A small, mostly nonpolar patch bordered by charged side chains poses a double problem: a binder must cover the greasy surface while giving the charges around it suitable partners or access to water. The target here, the bacterial malonate decarboxylase acyl carrier protein, presents such a site.

The target sequence is: METLRFRFDGRQALPAGEHHALVGVVASGNLEVLLERLPLDGAMEIHIVTAARGFGEIWQAVLGDFAARHPLRDLRISINDVGATPAVVSLRLSQALEALQESAP

The starting design, a 78-residue minibinder, is: NPSPRSVAELRERLAGSPVLEEVDPVAQELVRIVRANGGTPPERLDELFVMMLRWAYPDLSEREVDLFAELFAAIRAQ

Backbone model:
């Protein structure tokens, strides 16, 4: 198991809705993604526990890209990966976020 | 000129693979990330893609891994 932590500056608030609740969960293959609203001083934190090792460079690229496209403030994303790859995780994060935003048609 | 296989040709050769529907979007997403941010060099990205395939799909044959690697390179060339 490898544990990685990333912190990015955010600018955009999450869409209205849940206050302190779990915002989203993705269970696909061997992947869990948890999105939480937290007072993080305007930051977005991404925490990863993964069964894979040696993918730190791809994690950096994937999550840096995600953060650049979605500079969300006061959000913790927790990822538990037991068999997915960083690129699959990136796709699932984007899908989860799009689902949250679509809750306001 | 002799030319690399096209994306369409590689998808046909991989049509029998049960994981094509999962791997194809992943390959496209990685190419998008590189173009948008320019972080990882192309040769390193090819290496990471193959490592990722072997980790996620340990039952892939060497032929399948080679074809998926070729597909990734073809998508990058578009």
């Amino acid at each position: 198991m490898e544990t990685l932590r990333f912190r990015f500056d955010g600018r955009q608030a999450l869409p209205a809705g849940e206050h302190h609740a779990l915002v989203g969960v993705v269970a696909s293959g061997n992947l869990e993604v948890l999105l939480e609203r937290l007072p993080l001083d305007g930051a977005m934190e991404i925490h990863i526990v993964t069964a894979a090792r040696g993918f730190g460079e791809i994690w950096q690229a994937v999550l840096g890209d995600f953060a650049a496209r979605h500079p969300l403030r006061d959000l913790r994303i927790s990822i538990n990966d037991v068999g997915a790859t960083p690129a699959v995780v990136s796709l699932r994060l984007s899908q989860a976020l799009e689902a949250l935003q679509e809750s306001a048609p | 000129n002799p030319s690399p296989r096209s994306v369409a040709e590689l998808r046909e050769r991989l049509a029998g693979s049960p994981v094509l529907e999962e791997v194809d979007p992943v390959a496209q997403e990685l190419v998008r990330i590189v173009r948008a941010n320019g972080g990882t060099p192309p040769e390193r990205l090819d290496e990471l893609f193959v490592m990722m395939l072997r980790w996620a799909y340990p039952d892939l044959s060497e032929r399948e891994v080679d074809l998926f690697a070729e597909l990734f390179a073809a998508i990058r060339a578009q």

All structures and binding changes here are computed predictions, not laboratory measurements. At the start, binder helix 2 lies against target A61, V62 and D65, while binder helix 3 covers target F55, I58 and nearby residues. Each round makes replacements in the working design, the best so far, and is judged against it.

Should M51K be considered a gain-of-binding variant?

Result: No, predicted binding is about the same. In binder helix 3, M51 rests against target F55. Lysine keeps that contact and adds a hydrogen bond to the backbone of target G54, with no evident benefit. The starting design remains the working design.

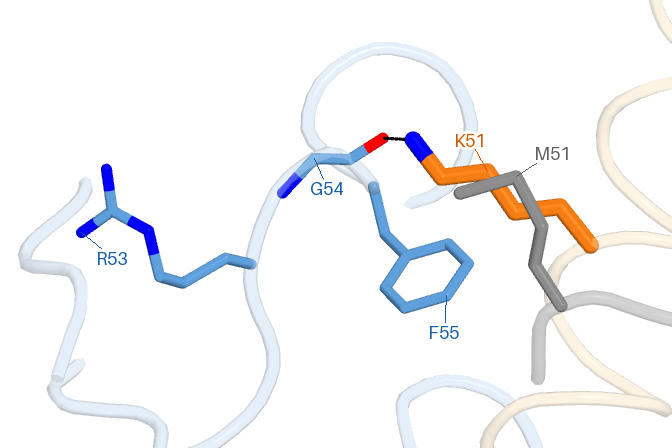
M51K is shown with target R53, G54 and F55, with the old side chain gray, the new one orange and the target residues blue. In every panel, a dashed line is a polar contact in that particular model; the text goes by what most predictions agree on, which may be fewer bonds.

Does M51I reduce how well the binder holds onto the target?

Result: Yes, the predicted hold is reduced. Where methionine meets target F55, isoleucine leaves the binder without a reliable placement. Since lysine is tolerated here, a long, flexible chain may matter more than greasiness alone. M51 stays.

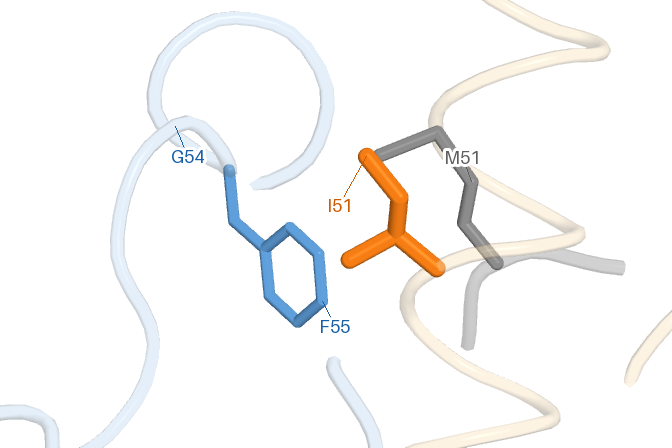
M51I is shown beside target G54 and F55.

Is R44H an improvement over the working design?

Result: No, it is a predicted step backward. R44, in binder helix 3, forms a salt bridge with target E57. Histidine is shorter and mostly uncharged, so it probably cannot maintain that pairing, although the variant's pose is too uncertain to show this. R44 stays.

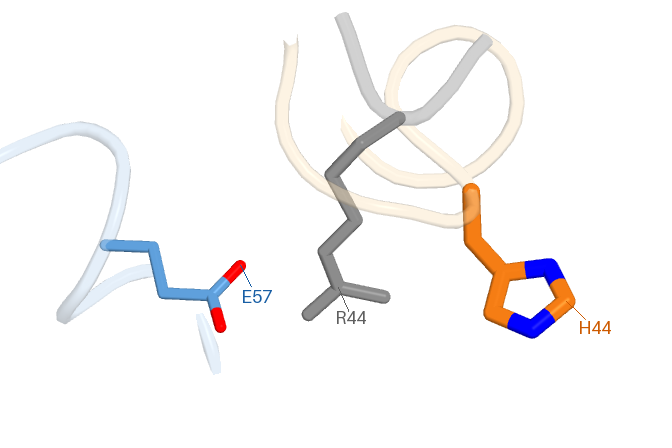
R44H is shown with target E57.

What impact does N37Q have on binding strength?

Result: Predicted binding strength increases. N37, in binder helix 2, only grazes target D65. Glutamine keeps the amide but is one methylene longer, which seems to supply the reach it needs to lie against target A61, G64 and D65. Binder R44 also gains packing against target E57. N37Q is carried forward.

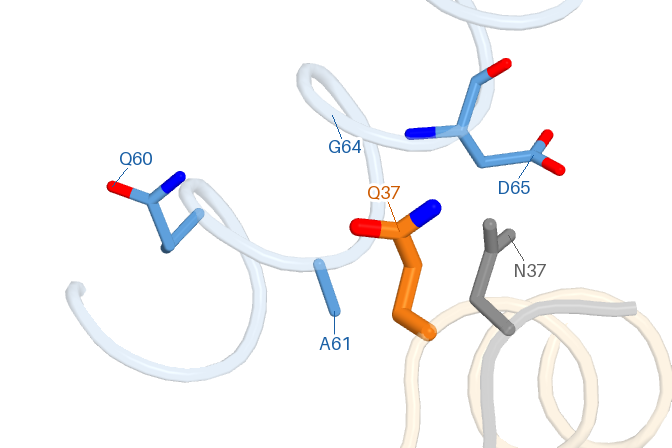
N37Q is shown with target Q60, A61, G64 and D65.

Does T40I/A56K count as a gain-of-binding variant?

Result: Yes, it makes a large predicted gain. Binder loop residue T40 has no lasting contact, whereas isoleucine meets target E57 and I58. In binder helix 3, A56 hardly reaches target T85, but lysine lies along it and hydrogen-bonds to the backbone of target G83. Binder E29 loses its hydrogen bond to target S90. The added contacts plausibly outweigh that loss, though neither replacement can be credited alone. Both join the working design.

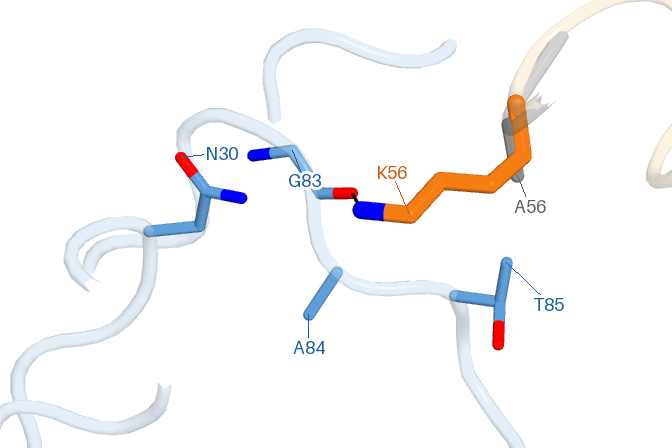
A56K is shown with target N30, G83, A84 and T85.

Does R32N/W55I loosen the binder's hold?

Result: Yes, the modelled hold is greatly reduced. In binder helix 2, R32 pairs with target D65 despite the like charge of nearby target R69, while asparagine makes no steady contact. In binder helix 3, W55 covers target A51, A52 and G83, and the smaller isoleucine meets target F55 instead. Losing the salt bridge, the broad ring or both could explain the drop. Neither replacement is kept.

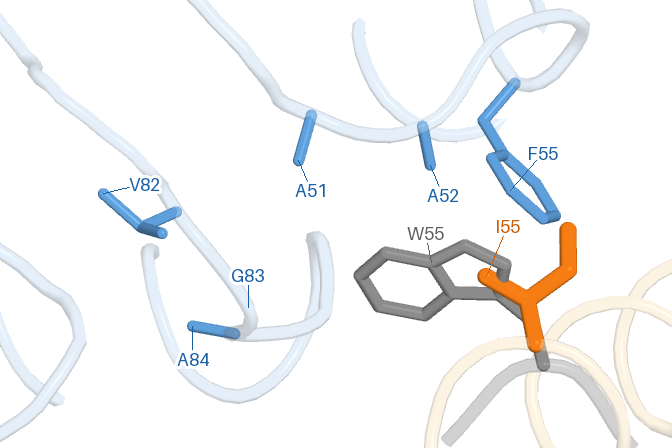
W55I is shown with target A51, A52, F55 and V82 through A84.

Does P25A/M51K improve on the working design?

Result: No, it is predicted to be on par. Neither proline nor alanine at position 25, in binder helix 2, engages the target, and K51 preserves the contact with target F55. Binder V26 picks up target T85, while binder I40 loses target I58. The pair is set aside.

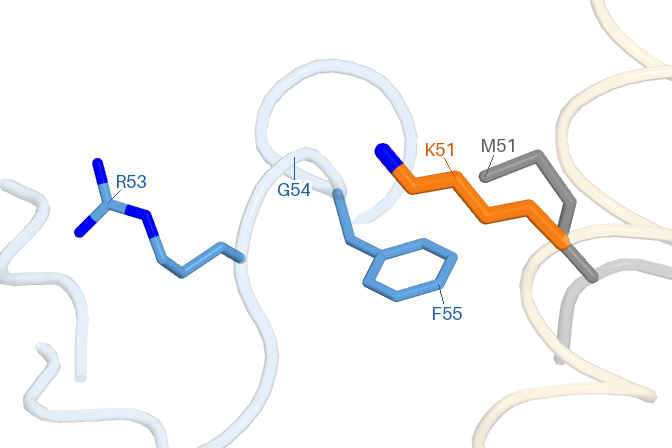
M51K is shown near target R53, G54 and F55.

How does M51K alone affect the current working design?

Result: Computed binding strength is essentially unaffected. Both side chains lean on target F55, which suggests that the hydrocarbon stem of lysine can stand in for methionine. The working design is unchanged.

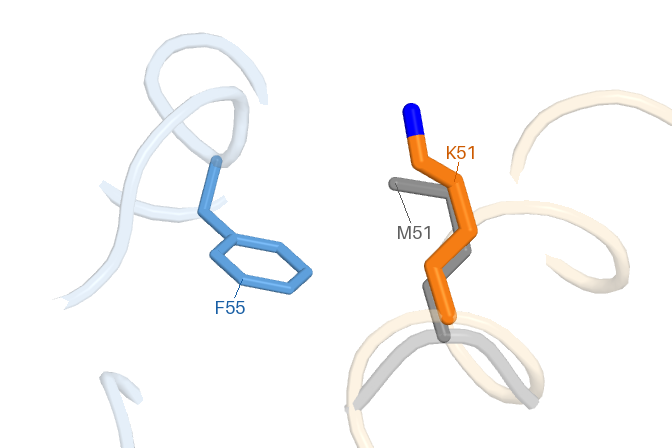
M51K is shown beside target F55.

Should I40H be considered a gain-of-binding variant?

Result: No, it loses much of its predicted binding. Binder I40 touches target E57 and I58, but histidine holds neither. The interface also shifts: binder L30 leaves target I58, and binder Q37 trades packing on target G64 and D65 for a hydrogen bond to the backbone of target A61. Binder E29 gains contacts with target A87 and S90. The polar ring apparently seats this loop less well, so I40 stays.

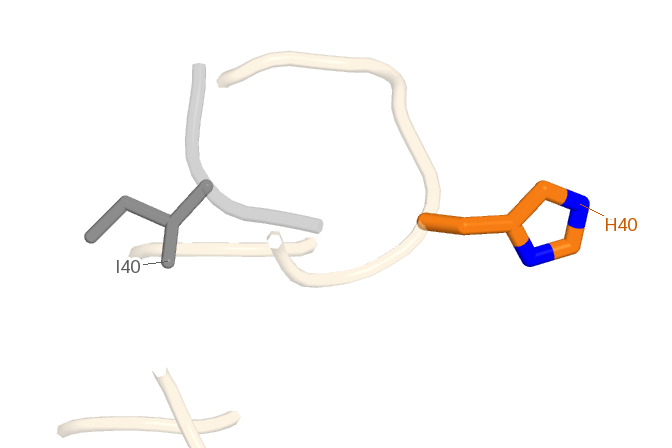
I40H is shown with the old binder laid onto the new pose, and no target residue is close enough to be drawn.

Does R32D/R44P reduce the hold on the target?

Result: Yes, the predicted hold falls sharply, and no dependable pose emerges. The binder gives up the arginines that pair with target D65 and E57. Aspartate would probably repel target D65, and proline could distort binder helix 3, but their effects cannot be separated. Both arginines stay.

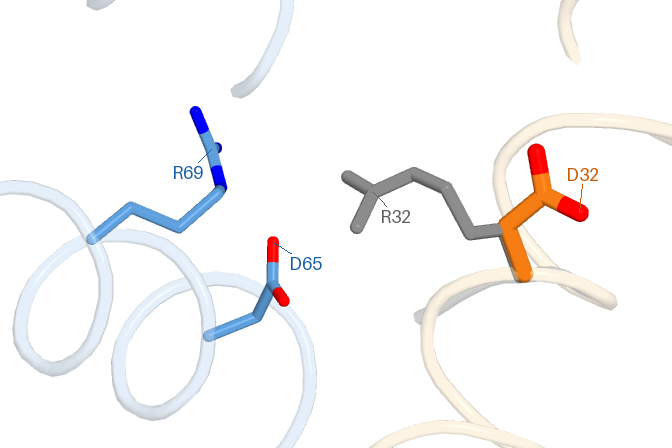
R32D is shown with target D65 and R69, with the variant laid onto the earlier design's pose.

Is M52Y/W55R an improvement over the working design?

Result: No, it is a step backward in the prediction. In binder helix 3, M52 touches target F55, T85 and P86, and tyrosine keeps only the first two. Of the target residues under binder W55, arginine retains A52 but loses A51 and G83. Elsewhere, binder V26 and E29 gain packing and I40 loses some. Poorer coverage by helix 3 is a plausible cause, and the pair is dropped.

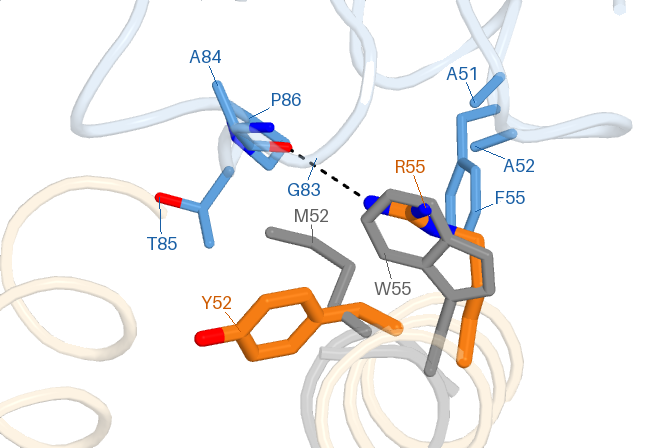
M52Y/W55R is shown with target A51, A52, F55 and G83 through P86.

What does V26A/I33Y do to binding strength?

Result: Predicted binding strength decreases steeply. Both positions lie in binder helix 2, where V26 skims target T85, A87 and V88, and I33 nestles against target A61, V62 and D65. The variant cannot be placed with confidence. Tyrosine may be too bulky for that space, but this round does not isolate it. The pair is not adopted.

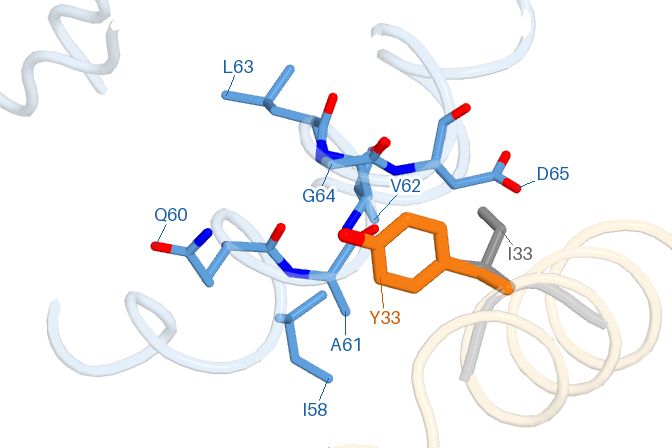
I33Y is shown on the earlier design's pose, with target I58 and Q60 through D65.

Is E29R a gain-of-binding variant?

Result: No, it suffers a large predicted loss. E29, in binder helix 2, only brushes target S90 in the working design, and the arginine variant has no trustworthy pose. So light a contact does not explain the size of the loss. E29 stays.

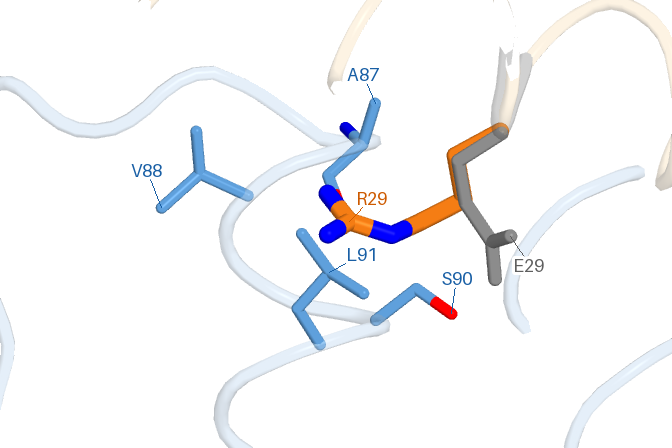
E29R is shown on the earlier design's pose, with target A87, V88, S90 and L91.

Does I33K weaken the binder's hold?

Result: Yes, the expected hold is far weaker. Binder I33 fits against target A61, V62 and D65, whereas lysine yields no convincing complex. Lysine might seem a natural partner for target D65, but burying its charge against the nonpolar neighbours probably costs too much. I33 stays.

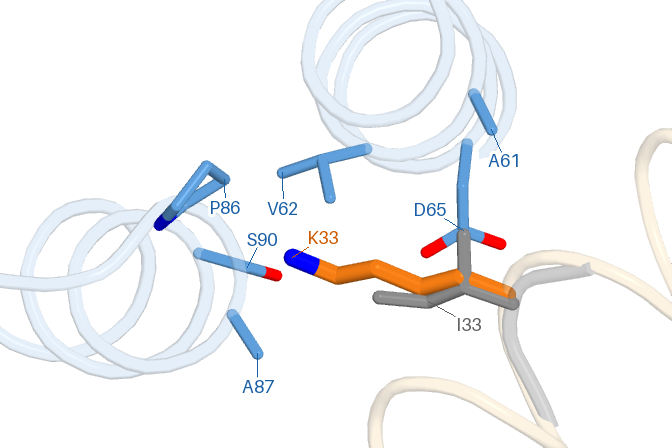
I33K is shown on the earlier design's pose, with target residues including A61, V62 and D65.

Does L30H improve on the working design?

Result: No, it is a large predicted step backward. L30, in binder helix 2, makes a nonpolar contact with target I58. With histidine the binder's position becomes uncertain, perhaps because a polar ring is a poor match for that greasy surface. L30 stays.

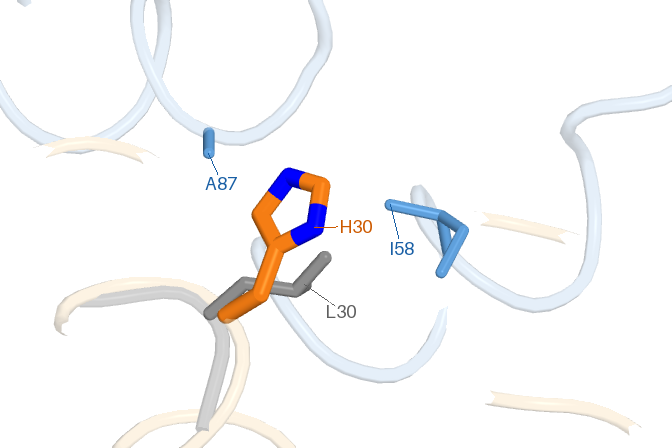
L30H is shown on the earlier design's pose, with target I58 and A87.

What impact does V26A/M51K have on binding strength?

Result: Predicted binding strength increases. Binder A26 settles against target T85, which valine only skims, and K51 keeps the contact with target F55. Binder E29 now meets target P86 and A87 and regains its hydrogen bond to target S90, while binder I40 loses target I58. Because M51K alone is neutral, V26A likely drives the gain, alone or together with K51, perhaps by letting helix 2 sit closer. This also points to tyrosine as the trouble in V26A/I33Y. Both V26A and M51K are carried forward.

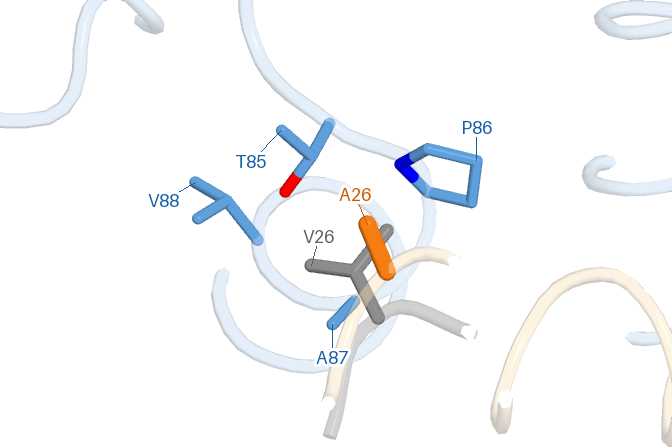
V26A is shown with target T85, P86, A87 and V88.

The best design overall is V26A/N37Q/T40I/M51K/A56K. Its predicted binding is far better than that of the start, and its interface is modelled with confidence.

Its sequence is: NPSPRSVAELRERLAGSPVLEEVDPAAQELVRIVRAQGGIPPERLDELFVKMLRWKYPDLSEREVDLFAELFAAIRAQ

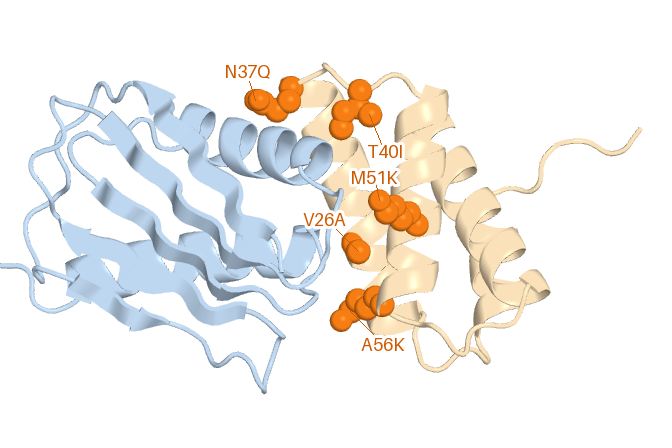
The whole final complex is shown with the target pale blue, the binder pale orange and the side chains that differ from the start as orange spheres.

For this target, the predictions favor a nonpolar centre, with binder L30 on target I58 and P86, and binder I33 on target A61 and V62. Binder L48, never varied, also covers target I58. Binder M52 spans target F55 and P86, while the broad ring of binder W55 covers target A51, A52, V82 and G83, though these two are tested only in double replacements.

Around that centre, the predictions favor arginines at binder positions 32 and 44, facing target D65 and E57, and glutamate at 29, beside target S90. Size appears to matter elsewhere on the binder: a small alanine at 26, a longer amide at 37, an aliphatic side chain at 40 and, introduced along with it, a lysine at 56 that reaches the target backbone. Binder position 51 accepts flexible methionine or lysine against target F55.

The binder replacements that the predictions disfavor are histidine at 30, 40 or 44, arginine at 29, lysine and probably tyrosine at 33, and branched isoleucine at 51, along with combinations that remove a salt bridge or the tryptophan.